Reshaping a minibinder against a CMD domain protein

The binder covers a mostly helical surface of a CMD domain protein of the Avi_7170 family, from Alcaligenaceae, where hydrophobic side chains lie among polar and charged ones.

Target sequence: MDSVNAPPGADLIDSVVGLTPGTALYATRHGREKVAKATQRSYELFFDAAAGQPAIEERLLVAYYACVLSQAPGLARHYRDALAQNNADAGLVGCVERNQPERMPSARLKALLAFTRKLIEKPVEGDQAAVHALQAAGVSTPDIVALAQLIAFLSYQIRLAAGLQAMKALESQP

Starting binder, 68 residues: MKKIFKYLKEKLSEEEYKEVKEEFKELSKKYKSRAGKMILSAFFIYPILIEIGGPADFKEELEELLED

In silico complex, binder last:
């Protein structure tokens, strides 16, 4: 069952951007089908609830915050809905939504969100301090690396969706 | 980072690999700490791996950047 063309609901980027089979932009994105499949597979792996650390609620909070910081409303809605489906604490979701990481109830969550903001907004400055803050909050080296990989994926995902949305807007201009 | 760059050399054209190595070298001038190099490697390498359909996880090599 090697489906070459996932239906629109099966690919997150297609769904968020609104790419439909048979359109030029859909064909452009899926002209690199290996890349499109790798992108969707990476999303699925990072958000597999059965997968290790960080916990799924924390991964979704990080994802939602990355989208809020980047002003990516389609992906933000997706991750907010996923948080709701995972019964995430509404107080935590609210803190992310309002960009108030300093109001998180634990040092761990504060450090996770501060690291997310640093990587999304200021990747060069304060690298050592940001990693040290995670370590001081008890985050292990493997989890720090996993978090960095997750945020790097999210940065890629956000930029891809934004680029495709911009191209789609240009196609609608006569 | 040897394993990741060996993989990239095998999968990219000679011209593509040269461009990747040159860009990584330039970016590394800005990321001076071990933590910074781990972050750069995650951010720079991961999109390239996606673009070539390669493995999504090079966790062990990034962990080595944070070790002594």
């Amino acid at each position: 069952m090697d489906s070459v063309n996932a239906p629109p609901g099966a690919d997150l980027i297609d769904s968020v951007v609104g790419l439909t089979p048979g359109t030029a932009l859909y064909a452009t994105r899926h002209g690199r089908e290996k890349v499109a499949k790798a992108t969707q597979r990476s999303y699925e792996l990072f958000f597999d609830a059965a997968a290790g650390q960080p916990a799924i609620e924390e991964r979704l909070l990080v994802a939602y915050y990355a989208c809020v910081l980047s002003q990516a409303p389609g992906l933000a809605r997706h991750y907010r809905d996923a948080l709701a489906q995972n019964n995430a604490d509404a107080g935590l979701v609210g803190c992310v939504e309002r960009n108030q990481p300093e109001r998180m109830p634990s040092a761990r969550l504060k450090a996770l969100l501060a690291f997310t903001r640093k990587l999304i907004e200021k990747p060069v400055e304060g690298d050592q301090a940001a990693v040290h803050a995670l370590q001081a909050a008890g985050v292990s080296t493997p989890d720090i690396v996993a978090l960095a990989q997750l945020i790097a994926f999210l940065s890629y995902q956000i930029r891809l969706a934004a680029g495709l949305q911009a191209m789609k807007a240009l196609e609608s201009q006569p | 980072m040897k394993k990741i760059f060996k993989y990239l050399k095998e999968k990219l054209s000679e011209e593509e690999y040269k461009e990747v190595k040159e860009e990584f070298k330039e970016l590394s001038k800005k990321y001076k700490s071990r933590a910074g190099k781990m972050i750069l490697s995650a951010f720079f390498i991961y999109p390239i791996l996606i673009e070539i359909g390669g493995p999504a996880d090079f966790k062990e090599e990034l962990e080595e950047l944070l070790e002594d």

All structures and outcomes here are computed, so every verdict on binding is a prediction rather than a measurement. Each trial mutates the incumbent, the best design so far. Mutated residues always belong to the binder, and the residues they touch belong to the target.

Q: In the binder's third helix, Ile39 rests against target Phe115, Leu119 and Asp127. Is glutamate in place of Ile39 likely to harm binding?

A: Yes, severely, and the model cannot place the variant with confidence. Glutamate probably brings a negative charge into a greasy patch, close to the like charge of Asp127.

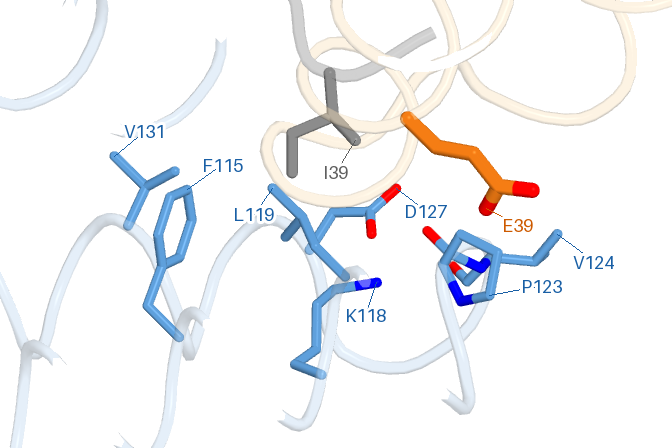
Glutamate in place of Ile39, laid onto the incumbent's pose near target Phe115, Leu119 and Asp127, with the old side chain gray, the new one orange and target residues blue. Here and below, any dashes link polar atoms that lie close in one sampled model; the text counts only contacts that most of the models share.

Q: Binder Arg34 has no stable contact, loop residue Ala56 grazes target Gln149, and Lys59, in the fourth helix, meets Pro142 and Val145. How would lysine in place of Arg34, phenylalanine in place of Ala56 and arginine in place of Lys59 fare?

A: Likely better, and this becomes the incumbent. Lys34 and Phe56 make no lasting contact, and Arg59 keeps only Val145. The contacts neither explain the gain nor single out a mutation.

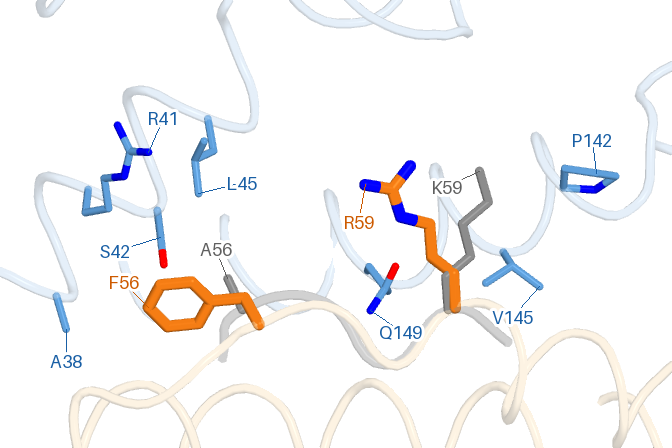
Arginine in place of Lys59 and phenylalanine in place of Ala56, with target Pro142, Val145 and Gln149.

Q: In the third helix, Ala35 touches target Asp127, Gln128 and Val131, while Phe43 lies on Leu119, Ile151 and Ala152. Consider serine in place of Ala35 with glutamate in place of Phe43. Do they raise, lower or preserve binding?

A: They lower predicted binding sharply, leaving no reliable pose. A charge among three nonpolar residues is a plausible cause, though the serine may contribute.

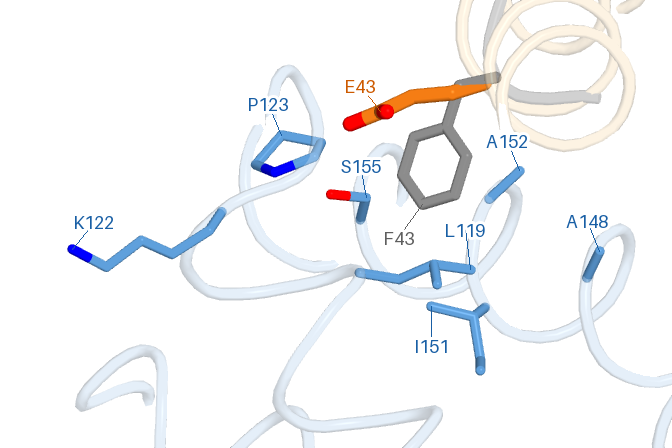
Glutamate in place of Phe43, with target Leu119, Ile151 and Ala152.

Q: Loop residue Pro55 has no regular partner on the target. Does isoleucine in place of Pro55 give better affinity?

A: No, predicted affinity is about equal, and the incumbent stays. Isoleucine reaches target Arg41, but contact with a flexible, charged side chain presumably adds little.

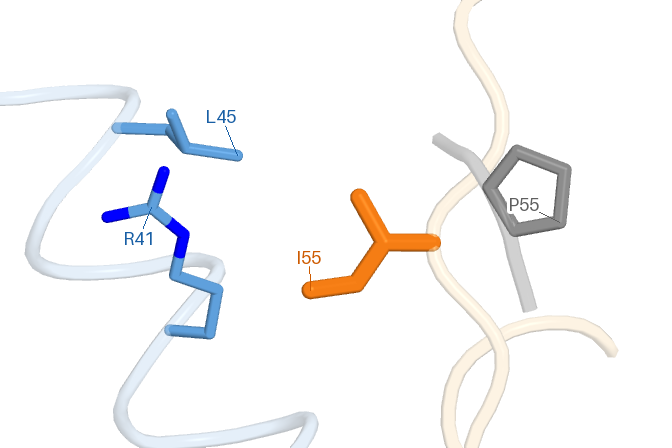
Isoleucine in place of Pro55, with target Arg41 and Leu45.

Q: Phe43 still lies on target Leu119, Ile151 and Ala152, and loop residue Gly54 has no stable contact. What do alanine in place of Phe43 and glutamate in place of Gly54 do to binding?

A: They enhance predicted binding, and both are carried forward. Ala43 only brushes target Ala152, Glu54 brushes target Lys34, and binder Glu51 now leans on target Tyr156. The ring is evidently dispensable. Relief of crowding or attraction to the lysine could explain the gain, but neither mutation is tested alone.

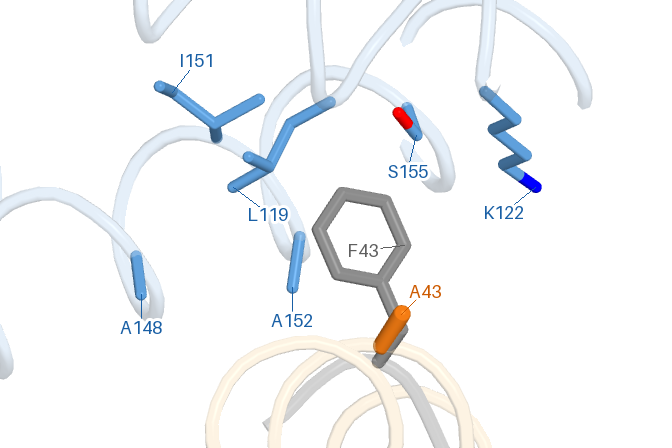
Alanine in place of Phe43, with target Leu119, Ile151 and Ala152.

Q: Leu62, in the fourth helix, sits on target Val145 and Gln149. Claim: valine in place of Leu62 makes a better binder. Agree or disagree?

A: Disagree; it is predicted to bind far worse, with no dependable placement. Valine is shorter and less suited to helices, so the site probably needs leucine's reach and shape.

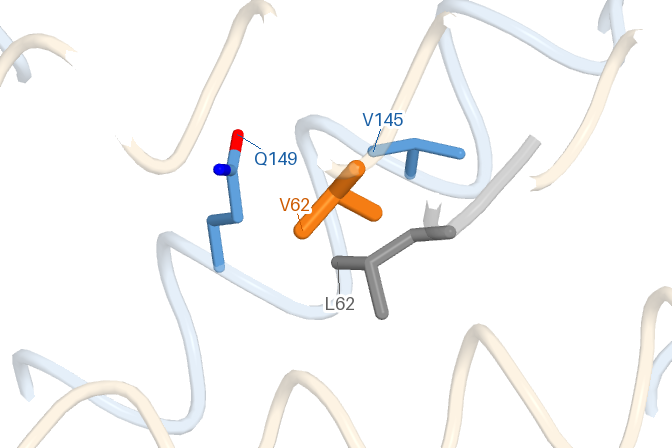
Valine in place of Leu62, with target Val145 and Gln149.

Q: Ala35 nestles against target Asp127, Gln128 and Val131, and loop residue Gly53 skims Lys34, Val35 and Ala38. Are arginine in place of Ala35 and alanine in place of Gly53 likely to be harmful?

A: Yes, very harmful in the model, which settles on no pose. Arginine could in principle pair with Asp127 but may not fit, and the loop may need glycine's flexibility.

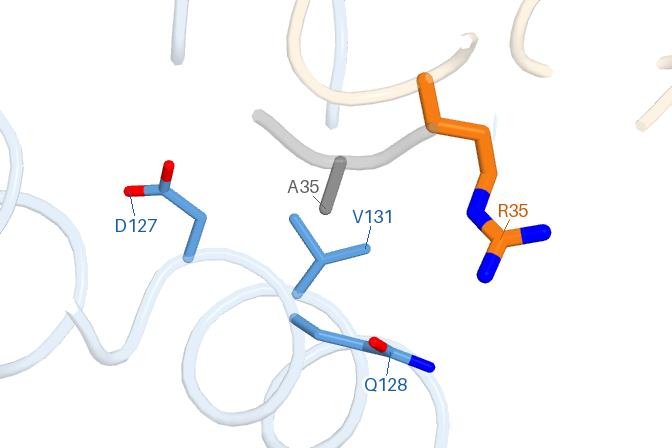
Arginine in place of Ala35, laid onto the incumbent's pose near target Asp127, Gln128 and Val131.

Q: Third-helix Met38 covers target Val145 and Ala148, Ile39 meets Phe115, Leu119 and Asp127, and fourth-helix Glu63 touches Thr141, Pro142 and Val145. How would the binder fare with phenylalanine in place of Met38, valine in place of Ile39 and lysine in place of Glu63?

A: Likely far worse, and its position on the target becomes uncertain. A rigid ring, a shortened side chain and a reversed charge arrive together, and any could disturb the fit.

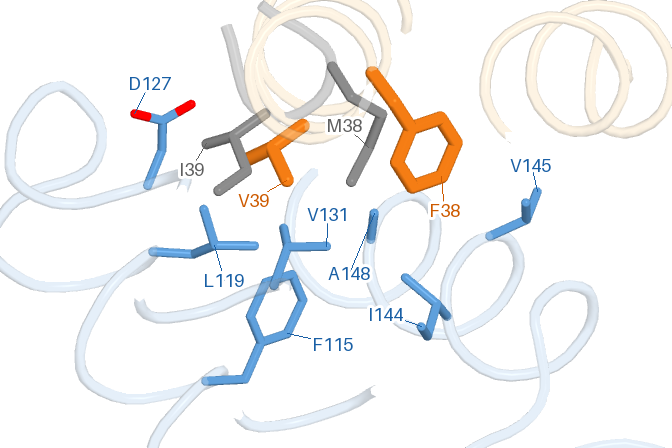
Valine in place of Ile39 and phenylalanine in place of Met38, with target Phe115, Leu119, Val145 and Ala148.

Q: Met38 and Leu62 share target Val145, while Ile52, in the third helix, grazes target Lys34. Consider leucine in place of Met38, methionine in place of Ile52 and alanine in place of Leu62. Does binding rise, fall or hold?

A: Predicted binding falls steeply, and no convincing complex emerges. Since shortening Leu62 was damaging by itself, alanine there is a likely contributor.

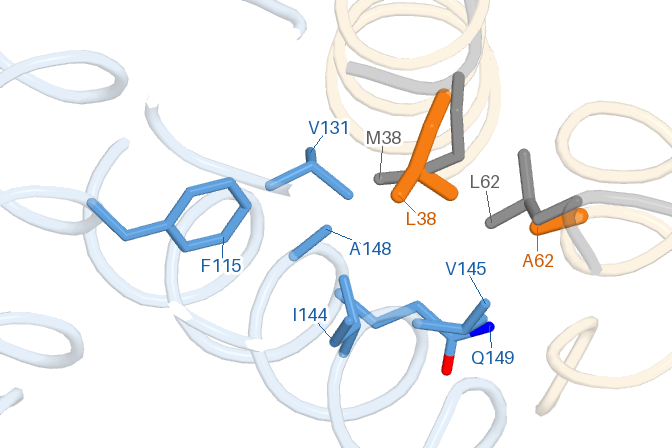
Leucine in place of Met38 and alanine in place of Leu62, with target Val145, Ala148 and Gln149.

Q: Ile39 contacts target Phe115, Leu119 and Asp127. Does valine in place of Ile39, on its own, improve affinity?

A: No, predicted affinity is poorer. Valine keeps all three partners, and binder Ile50 gains target Thr39, but one carbon fewer probably fills the patch less snugly. This loss is milder than that of the earlier trio containing valine, implicating its other mutations too.

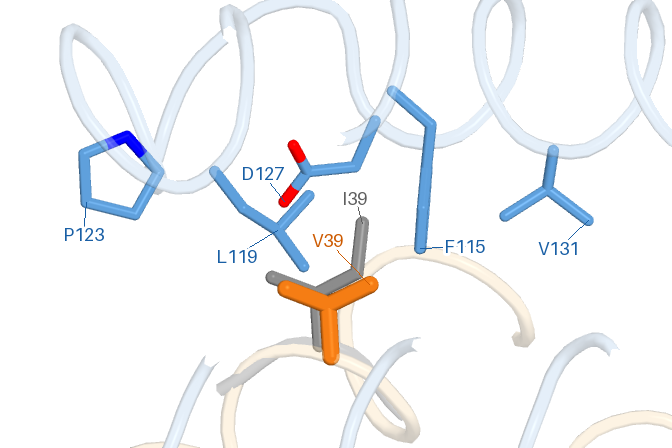
Valine in place of Ile39, with target Phe115, Leu119 and Asp127.

Q: Loop residue Ser33 skims target Asp127 and Gln128, third-helix Ile50 rests on Phe153 and Tyr156, and Leu62 on Val145 and Gln149. What do leucine in place of Ser33, methionine in place of Ile50 and methionine in place of Leu62 do?

A: They greatly impair predicted binding, and the pose is unresolved. Flexible methionines may pack less firmly than branched side chains, or leucine may suit the polar neighbors of position 33 poorly.

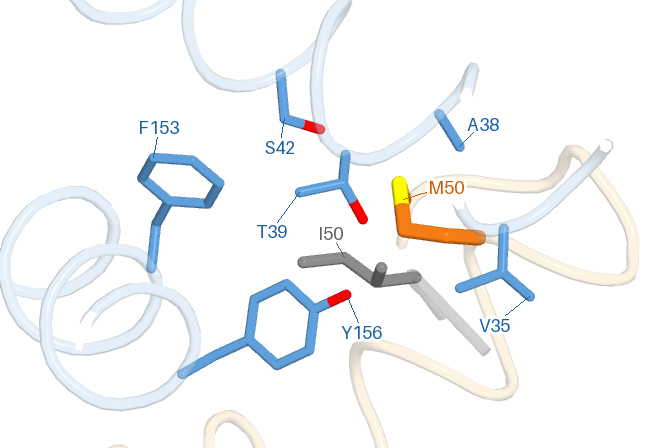
Methionine in place of Ile50, with target Thr39, Phe153 and Tyr156.

Q: Ile39 occupies the patch at target Phe115 and Leu119, Gly53 skims Lys34, Val35 and Ala38, and Arg59 touches Val145. Claim: tyrosine in place of Ile39, threonine in place of Gly53 and proline in place of Arg59 make a better binder. Agree or disagree?

A: Disagree; the prediction is far worse, without a trustworthy pose. Tyrosine may be too bulky, threonine may strain the loop, and proline can disrupt a helix.

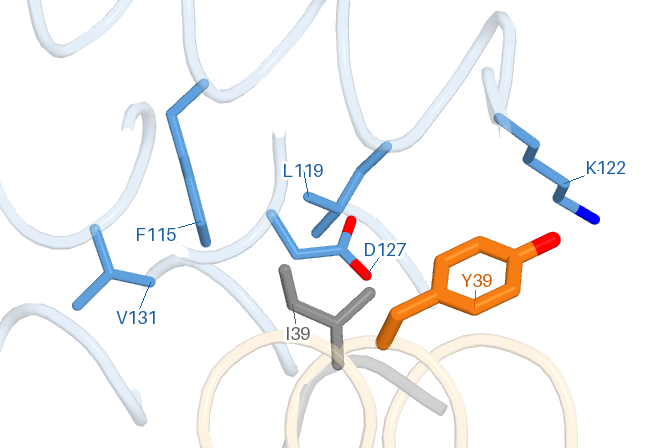
Tyrosine in place of Ile39, laid onto the incumbent's pose near target Phe115, Leu119 and Asp127.

Q: Ile39 meets target Phe115, Leu119 and Asp127, and Leu66, in the fourth helix, covers Thr141 and Ile144. Are phenylalanine in place of Ile39 and aspartate in place of Leu66 likely to hurt binding?

A: Yes, the predicted loss is large, and the binder shifts. Phe39 keeps Leu119 but moves to Pro123, Ala148, Ile151 and Ala152, while binder Met38 and Ala42 lose target Ala148. Asp66 only grazes Pro142. The ring may force the move, and aspartate gives up a hydrophobic contact.

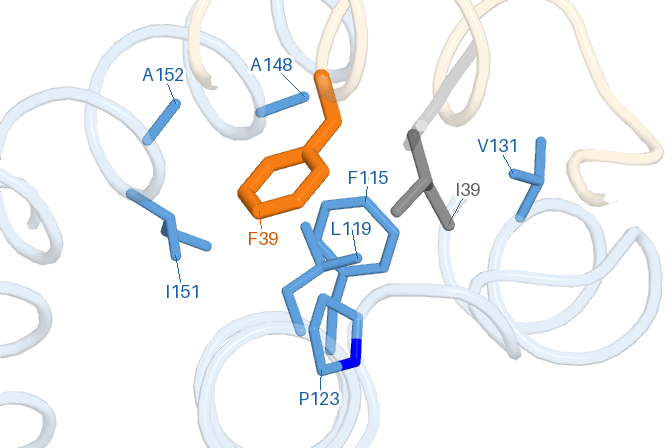
Phenylalanine in place of Ile39, with target Leu119, Pro123, Ala148, Ile151 and Ala152.

Q: Tyr46, in the third helix, hydrogen-bonds to target Ser42 and lies against target Phe46 and Phe153. How would the binder fare with leucine in place of Tyr46?

A: Likely better, and this variant takes over as incumbent. Leucine gives up Ser42 and Phe46, keeps Phe153 and adds Ala152, while binder Ile50 gains target Thr39. A smaller nonpolar side chain may seat the helix well enough to outweigh the lost hydrogen bond.

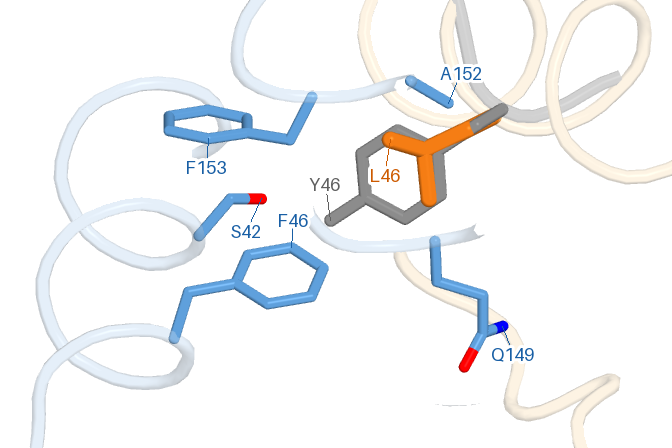
Leucine in place of Tyr46, with target Ser42, Phe46, Ala152 and Phe153.

Q: Ala35 touches target Asp127, Gln128 and Val131, Glu54 now forms a salt bridge with target Lys34, and Leu66 rests on Thr141. Consider aspartate in place of Ala35, aspartate in place of Glu54 and valine in place of Leu66. Do they raise, lower or preserve binding?

A: They lower it greatly in the prediction. Asp35 retains only Val131, Asp54 loses the salt bridge and merely brushes Ala38, and Val66 keeps Thr141. New hydrogen bonds, from binder Tyr31 to the backbone of target Val124 and from Arg59 to target Gln149, do not compensate. Asp127 may repel Asp35, and Asp54 may be too short to reach the lysine.

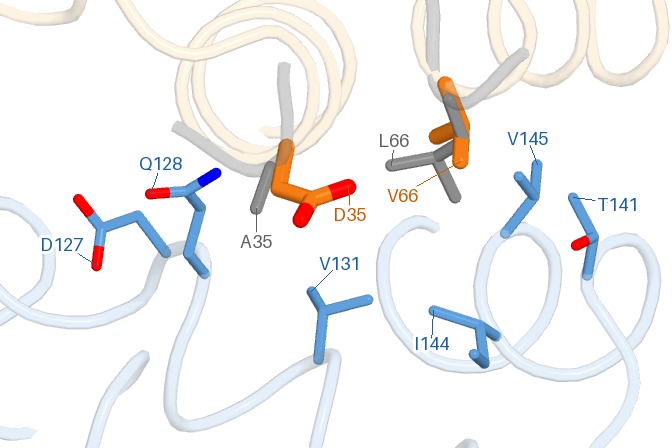
Aspartate in place of Ala35 and valine in place of Leu66, with target Asp127, Val131 and Thr141.

Q: Ile50 contacts target Thr39, Phe153 and Tyr156. Does leucine in place of Ile50 give better affinity?

A: No, predicted affinity is about the same, so the incumbent stands. Leucine keeps only Tyr156, suggesting that this is the contact that matters most here.

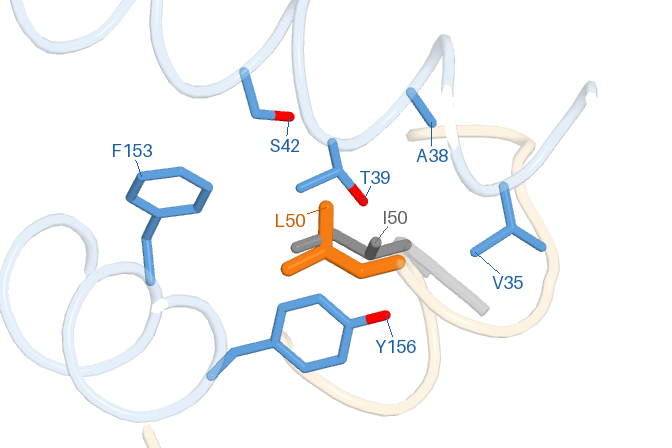
Leucine in place of Ile50, with target Thr39, Phe153 and Tyr156.

The best design overall carries Lys34, Ala43, Leu46, Glu54, Phe56 and Arg59. It is predicted to bind far better than the starting binder, with a confidently modelled interface.

Final binder: MKKIFKYLKEKLSEEEYKEVKEEFKELSKKYKSKAGKMILSAAFILPILIEIGEPFDFREELEELLED

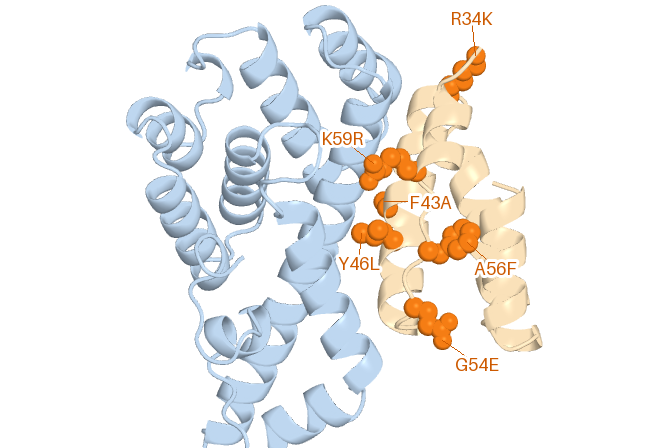
The whole final complex, with the target pale blue, the binder pale orange and side chains that differ from the start as orange spheres.

For this target, the predictions favor closely fitted aliphatic side chains: isoleucine at binder position 39 against target Phe115 and Leu119, leucine at 46 against Ala152 and Phe153, and leucine at 62 against Val145 and Gln149. Position 50 accepts isoleucine or leucine against target Tyr156, and alanine suffices at 43. At the edge, the favored design pairs binder Glu51 with target Arg32 and binder Glu54 with target Lys34.

The predictions argue against charge or shortening at position 39, and against shortening at 62. Binder Ala35, Met38, Gly53 and Leu66 also seem worth keeping, and aromatic rings at 39 worth avoiding, though that evidence comes only from combined mutations.